Nanobody designs against a four helix bundle protein from a Bacteroidota bacterium

Target sequence: MASIRNFKKEVNQLTNEVISDCFIYLDLHPGENRNEVGKIISDTVKIRNEIIEKLNHPKDKENSKLLKKHYKKLAEKLYKEVHLSFERLSEISGRKK

Starting nanobody, numbered sequentially along the chain: QVQLQESGGGLVQAGGSLRLSCAVSGSYFMIILIGWYRQAPGKQREFVASIMMPGRTNYRDSVKGRFTISRDNAKNTVYLQMNSLKPEDTAVYYCNALDIDGNSGGDATDYWGQGTQVTVSS

Structure prediction before any mutation:
């Protein structure tokens, strides 16, 4: 089981990969789909901040079973949202305007 | 709200130069992309140049090598240096900024200036 510090590092790494790919798209396709790709960036920053906040301020910190369940739920949310963000960007990249 | 004010347009002979300025003011969260578009009479607005948050620039193919976009963060201003101007560059030039709110998430917001006329005579 990874430490909280290692999980925070993973949150930042995965969300930064999404954001980096979004900027690469904007660079390669100037003027195209700017609002939609901007929305992915905005949503990804929000998700990162929400997960980090919940990692910094756990509600059930004195109950180790609930705390483990809470961290597992946050990890599942991270992976799901990052996957969906890449799928959104891939869909945008594969269409014609 | 973001306000974009263009300046520097005018009449110039082919082969000449102009420098457009876009002053950015107001309140915003994070402008990730700022750039220039142009629209000639009877045509659709088209991309000209952009500069994005890490400082990377992009250009429409027909202006590469002739136009340069740059920014002065101290003045909160973006410039378009236009050299070797051609009659086909004649258009109203619009500044555009894309702002995102990473706290709330959701839609990015496009802001547009009112435009500045560039006329290139032959």

The structures and binding effects described here were all computed, and none was measured.

Design 1. The binder received Asn58Ser + Gly106Ile. Asn58 in CDR2 had hydrogen-bonded to the side chain and backbone of target Asp27, and the backbone of Gly106 in CDR3 to target Ser42 and Asp43. With this pair, the predicted hold on the target loosened sharply. No reliable bound arrangement emerged, so neither replacement could be singled out, and the starting design remained the parent sequence.

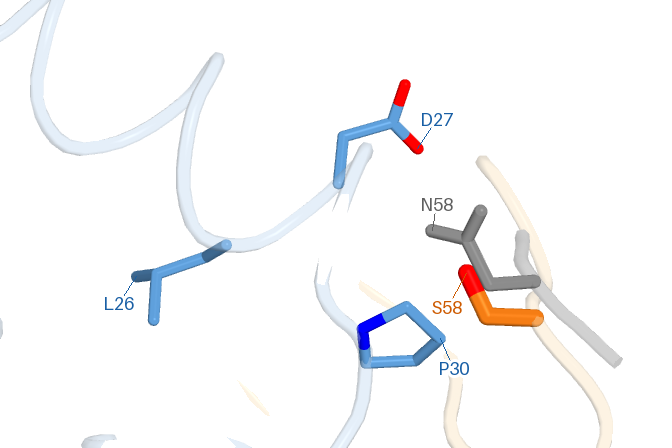
Asn58Ser near target Leu26, Asp27 and Pro30, with the old side chain gray, the new one orange and target residues blue. Each close-up shows one of several predicted models, with close polar atoms joined by dashes; the text counts only contacts that most of the models share.

Design 2. Asn103Ala changed a CDR3 residue that had only grazed target Lys46 and Asn49. The model suggested that recognition of the target was essentially unaffected. Alanine still brushed Lys46, so the amide had probably contributed little. The replacement was not kept.

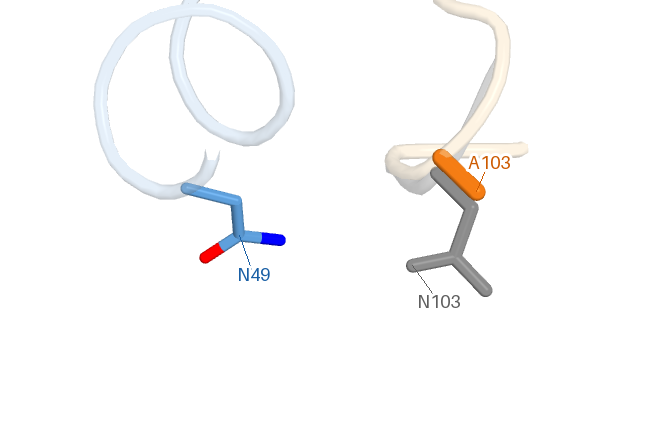
Asn103Ala with target Asn49.

Design 3. Arg56Gly removed a CDR2 side chain that had lain against target Asp27 and formed a salt bridge with it. Predicted affinity improved over the parent sequence. Gly56 made no lasting contact, but binder Pro54 now rested on target Phe23. An exposed salt bridge can be worth little once water is displaced and a long side chain immobilized, and glycine may have let the loop settle toward the aromatic ring. This became the parent sequence.

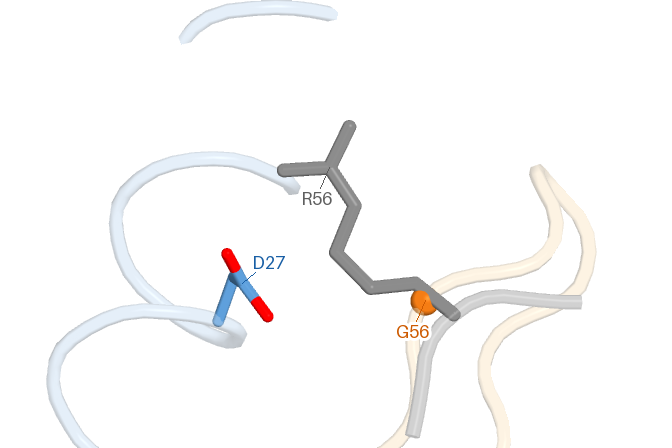
Arg56Gly with target Asp27.

Design 4. Gly102Leu + Gly106Ile replaced two CDR3 glycines. Gly102 had shared a backbone-to-backbone hydrogen bond with target Lys46, while Gly106 had bonded to target Ser42 and Asp43. Together, the replacements appeared to disfavor binding strongly in the model, which could not place the binder with confidence. Glycine permits turns and close approaches that bulky residues resist, so the loop may have lost its fit, though the two effects could not be separated. Both were discarded.

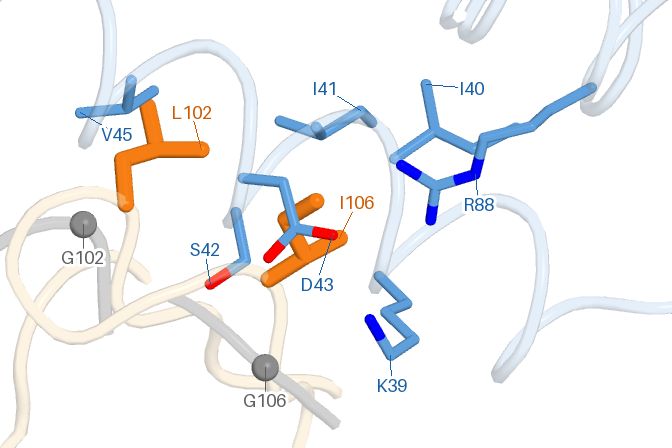
Gly102Leu + Gly106Ile laid onto the earlier design's pose, near target Lys39, Ser42, Asp43 and Val45.

Design 5. Met52Thr + Asn58Ser shortened two CDR2 side chains. In the parent sequence, Met52 had lain against target Phe23, Leu26 and Asp27, and Asn58 had hydrogen-bonded to Asp27 while touching it and target Pro30. With these replacements, the computed hold on the target tightened. Thr52 retained the Phe23 contact, and Ser58 kept the Pro30 contact and the bond to the Asp27 backbone. Smaller residues may have seated the loop more comfortably, although the contacts did not explain the gain and neither replacement was tested alone. Serine was evidently acceptable at 58 in this setting, despite design 1. The pair joined Arg56Gly in the new parent sequence.

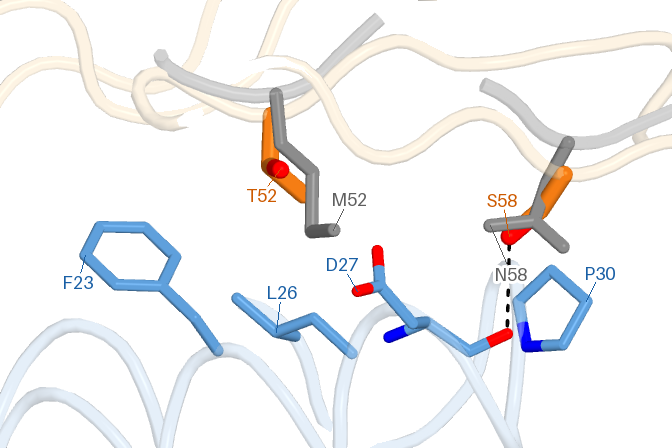
Met52Thr + Asn58Ser with target Phe23, Leu26, Asp27 and Pro30.

Design 6. Gly105Asp + Ala108Ser made two CDR3 positions more polar. Gly105 had lightly touched target Ser42, Asp43 and Lys46, and Ala108 had sat against target Gly38. The model suggested that the pair hindered recognition. The Asp105 backbone bonded to target Lys39 and Ser108 to the backbone of target Asn35, but binder Gly106 lost its bond to Asp43. The new bonds apparently did not repay the disturbance to the loop, and the pair was dropped.

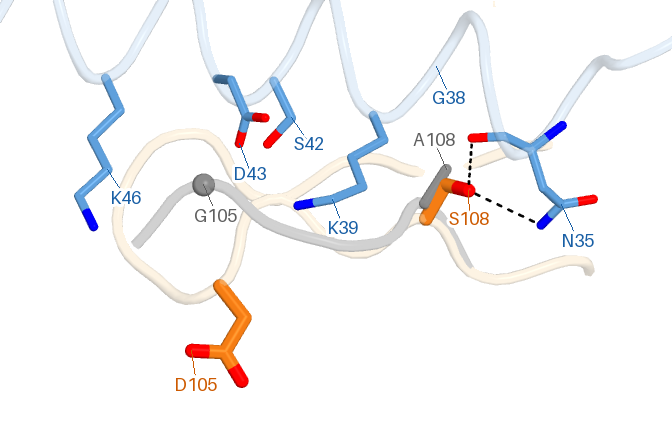
Gly105Asp + Ala108Ser with target Asn35, Gly38, Lys39, Ser42, Asp43 and Lys46.

Design 7. Gly106Ile was made alone, at the residue whose backbone had bonded to target Ser42 and Asp43. Predicted affinity fell below that of the parent sequence. Ile106 merely grazed Ser42, and binder Ser104 lost its backbone bond to target Lys46, although binder Asn103 gained a bond to target Asn49. The branched side chain probably kept the loop from lying close to the helix, which may also have contributed to designs 1 and 4. Glycine stayed.

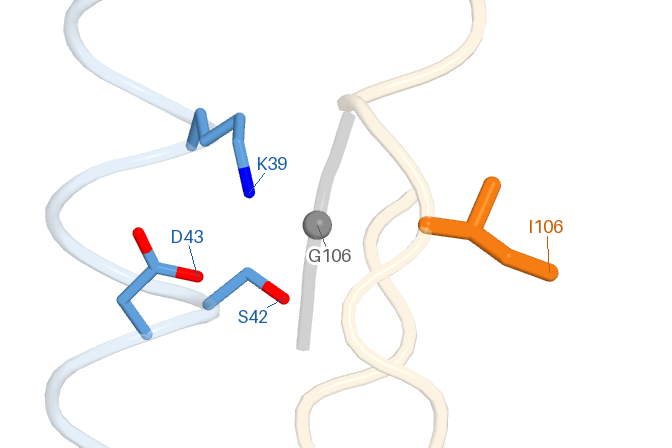
Gly106Ile with target Lys39, Ser42 and Asp43.

Design 8. Thr57Asp put a negative charge on a CDR2 residue that had made only faint contact with target Asp27. Taken on its own, it appeared binding-neutral in the model. Asp57 had no persistent partner and was presumably too far from Asp27 for repulsion to matter. The parent sequence was unchanged.

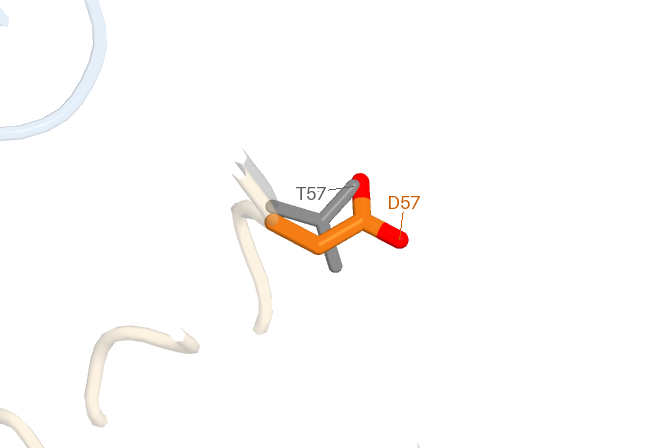
Thr57Asp, with no target residue close enough to be drawn.

Design 9. Leu33Glu + Gly106Ile combined changes in CDR1 and CDR3. Leu33 had leaned on target Arg34, and Gly106 had bonded to target Ser42 and Asp43. With both replacements, the predicted hold loosened. Glu33 formed a salt bridge with Arg34, and the binder's Gly105 backbone bonded to target Lys39. However, Ile106 only skimmed Ser42, and the bonds from binder Ser104 to target Lys46 and binder Asp110 to target Asn35 disappeared. The resemblance to design 7 pointed to isoleucine as the likely cause. Neither replacement was kept.

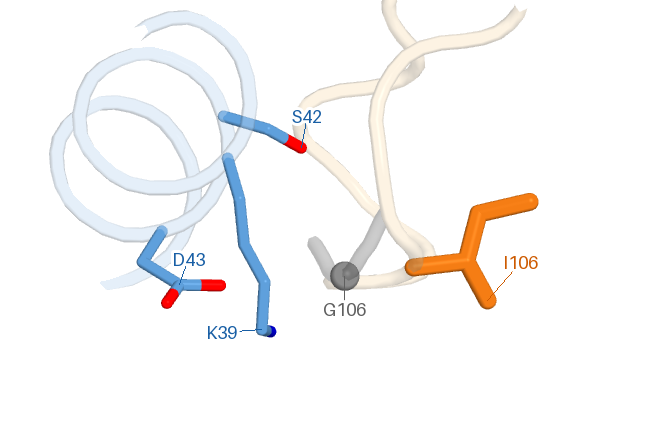
Gly106Ile with target Lys39, Ser42 and Asp43.

Design 10. Gly105Thr added a branched side chain where CDR3 had brushed target Ser42, Asp43 and Lys46. According to the model, this hindered recognition. Thr105 made only glancing contact with target Lys39 and Lys46. Binder Asn103 gained a bond to target Asn49, but Ser104 and Gly106 lost their backbone bonds to the target helix. Gly105 therefore seemed to matter by letting its neighbors line up, and it was retained.

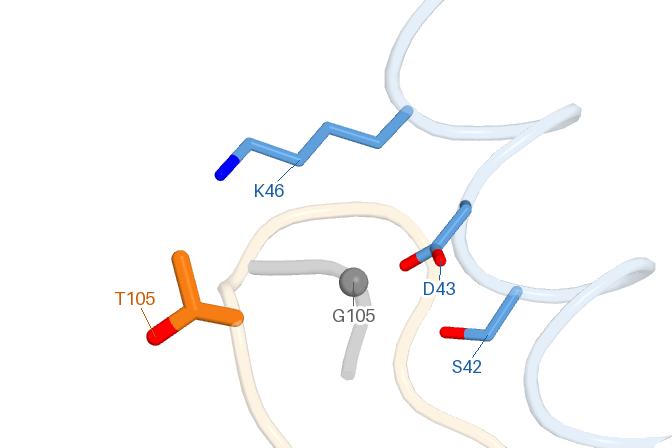
Gly105Thr with target Ser42, Asp43 and Lys46.

Design 11. Thr57His placed a ring at the CDR2 position that had just reached target Asp27. Predicted affinity stayed about level with the parent sequence. His57 touched Asp27 just as lightly, which, together with design 8, suggested a tolerant position at the rim of the interface. It was not carried forward.

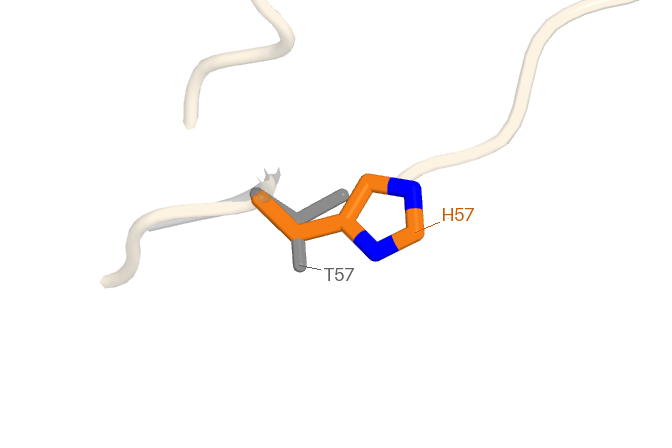
Thr57His, with no target residue near enough to be shown.

Design 12. Gly105Asp was made alone, again replacing the glycine that had skimmed target Ser42, Asp43 and Lys46. By itself, it appeared to disfavor binding in the model. Asp105 gained a salt bridge with Lys46 and a backbone bond to target Lys39, yet binder Ser104 and Gly106 lost their backbone bonds, as with threonine. A well-matched charge apparently could not make up for a displaced loop. This replacement could also account for design 6, and it was rejected.

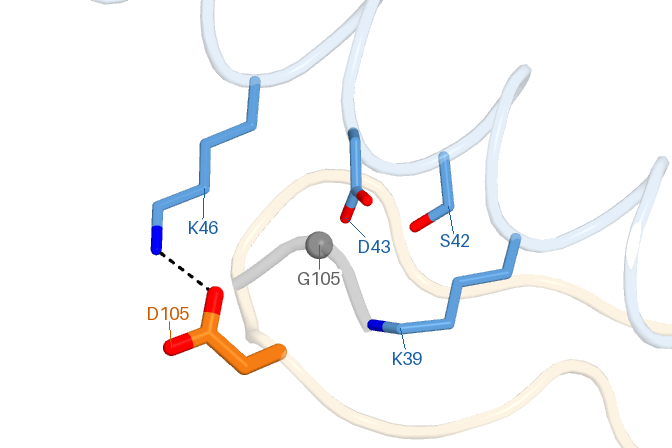
Gly105Asp with target Lys39, Ser42, Asp43 and Lys46.

Design 13. Met30Ala trimmed a CDR1 residue that had no consistent contact with the target. The predicted hold was practically unchanged. Ala30 found no partner either, so this position seemed to lie outside the binding surface. The parent sequence kept methionine.

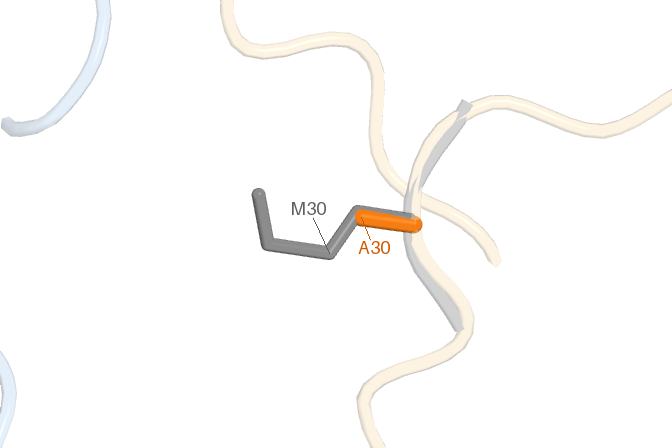
Met30Ala, with no target residue within drawing range.

Design 14. Ile32Gln + Ala108Tyr altered two nonpolar contacts, CDR1 Ile32 on target Phe23 and CDR3 Ala108 on target Gly38. The model suggested that the pair severely hindered recognition, and it gave no dependable complex. Glutamine may have been too polar for the phenyl ring, or tyrosine too large for the close approach at Gly38. Either or both could have been responsible, and both were discarded.

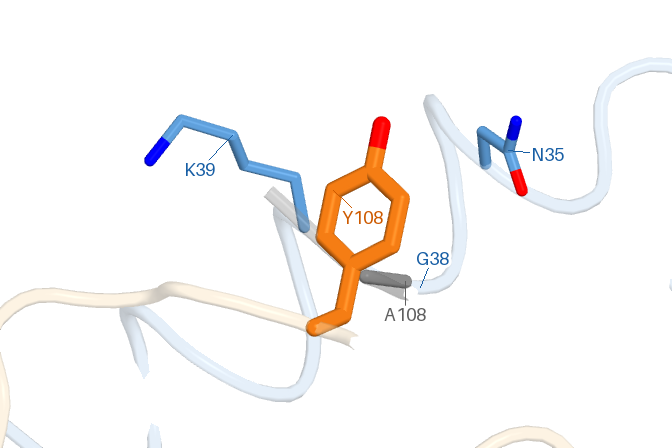
Ala108Tyr with target Asn35, Gly38 and Lys39.

Design 15. Leu33Glu was made alone, where the CDR1 leucine had rested against target Arg34. Predicted affinity was about that of the parent sequence. Glu33 again formed a salt bridge with Arg34. Arginine offers both a nonpolar stem and a charged tip, so one kind of contact seemed to have been traded evenly for another. This supported Gly106Ile as the liability in design 9. Leucine stayed.

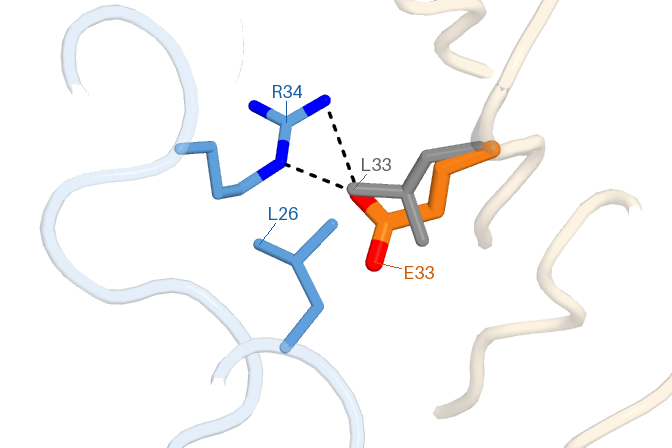
Leu33Glu with target Leu26 and Arg34.

Design 16. Ile100Phe + Asp110Asn changed two CDR3 residues. Ile100 had nestled against target Gly38, Ile41 and Ser42, while Asp110 had formed a salt bridge with target Arg34 and a hydrogen bond with target Asn35. In combination, the replacements appeared to disfavor binding heavily in the model. Phe100 lay across Asn35, Gly38, Lys39 and Ser42, leaving Ile41 to binder Ile32, and Asn110 kept only a hydrogen bond to Arg34. Binder Leu33 came off Arg34, and the backbone bonds from Ser104 to target Lys46 and Gly106 to target Asp43 were lost. Added bulk and lost charge could both have contributed. The pair was dropped.

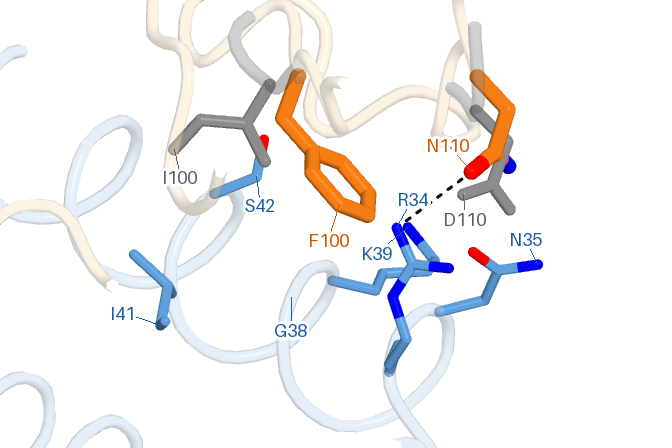
Ile100Phe + Asp110Asn with target Arg34, Asn35, Gly38, Lys39, Ile41 and Ser42.

Design 17. Leu98Glu + Asp101Glu introduced two glutamates into CDR3. Leu98 had pressed against target Arg34, and the Asp101 backbone had bonded to target Ser42. With these replacements, the predicted hold loosened greatly, and no trustworthy binding arrangement was found. Position 98 may be too enclosed for the charge that position 33 accepted, though the longer side chain at 101 could also have upset the loop. Neither was kept.

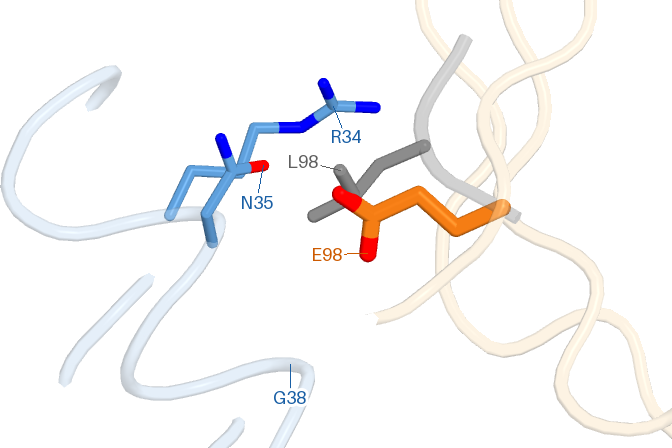
Leu98Glu with target Arg34, Asn35 and Gly38.

Design 18. Asp107Lys reversed the charge of a CDR3 residue that had grazed target Lys39. The model suggested no real effect on recognition. The Lys107 backbone bonded to target Ser42, and binder Ala108 gained contact with target Asn35. Charge seemed to matter little here, probably because the side chain could face solvent. The parent sequence stood.

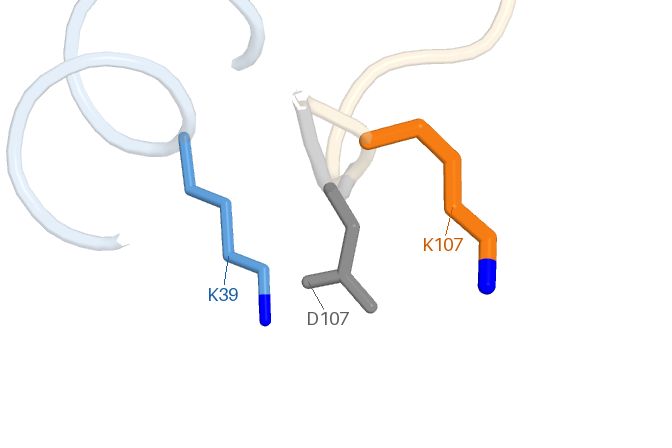
Asp107Lys with target Lys39.

The best design overall was design 5, carrying Met52Thr + Arg56Gly + Asn58Ser. Its interface was modelled with confidence, and it was predicted to bind far better than the starting nanobody.

Final sequence: QVQLQESGGGLVQAGGSLRLSCAVSGSYFMIILIGWYRQAPGKQREFVASITMPGGTSYRDSVKGRFTISRDNAKNTVYLQMNSLKPEDTAVYYCNALDIDGNSGGDATDYWGQGTQVTVSS

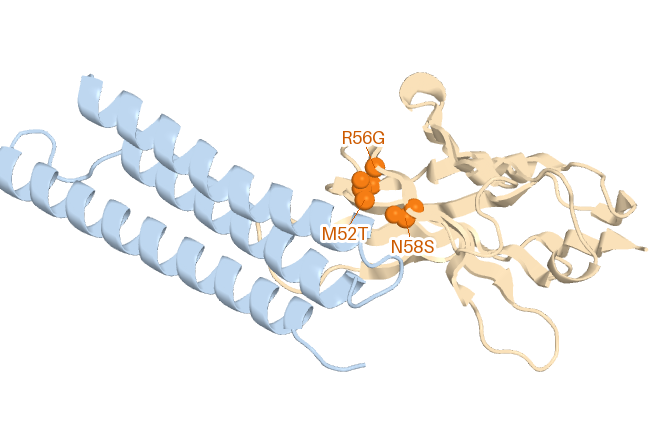
The whole final complex, with the target pale blue, the binder pale orange and the side chains that differ from the start as orange spheres.

Around target Phe23, Asp27 and Pro30, the predictions favored compact residues at binder positions 52, 56 and 58. Binder Ile32, Thr52, Met53 and Pro54 gave Phe23 a largely nonpolar surround, while Ser58 bonded to the Asp27 backbone and joined framework Phe47 against Pro30. A salt bridge to Asp27 was dispensable.

Target Arg34 was held by binder Leu33 and Leu98, hydrogen bonds from Tyr37 and Asn96, and a salt bridge from Asp110. Around target Gly38, the favored design had aliphatic Ile100 and small Ala108. The predictions supported keeping Ile32, Leu98, Ile100, Asp101, Ala108 and Asp110, with the caveat that each was changed only as part of a pair. Position 33 accepted leucine or glutamate, and positions 30, 57, 103 and 107 tolerated the replacements tried without gain.

Along target Ser42, Asp43 and Lys46, the predictions favored a close-lying CDR3 that bonded through the backbone of residues 101, 102, 104 and 106. That called for glycine at 105 and 106, and possibly at 102. The clearest thing to avoid was a side chain at 105 or 106, since every one tried lowered predicted binding, even when it added a salt bridge.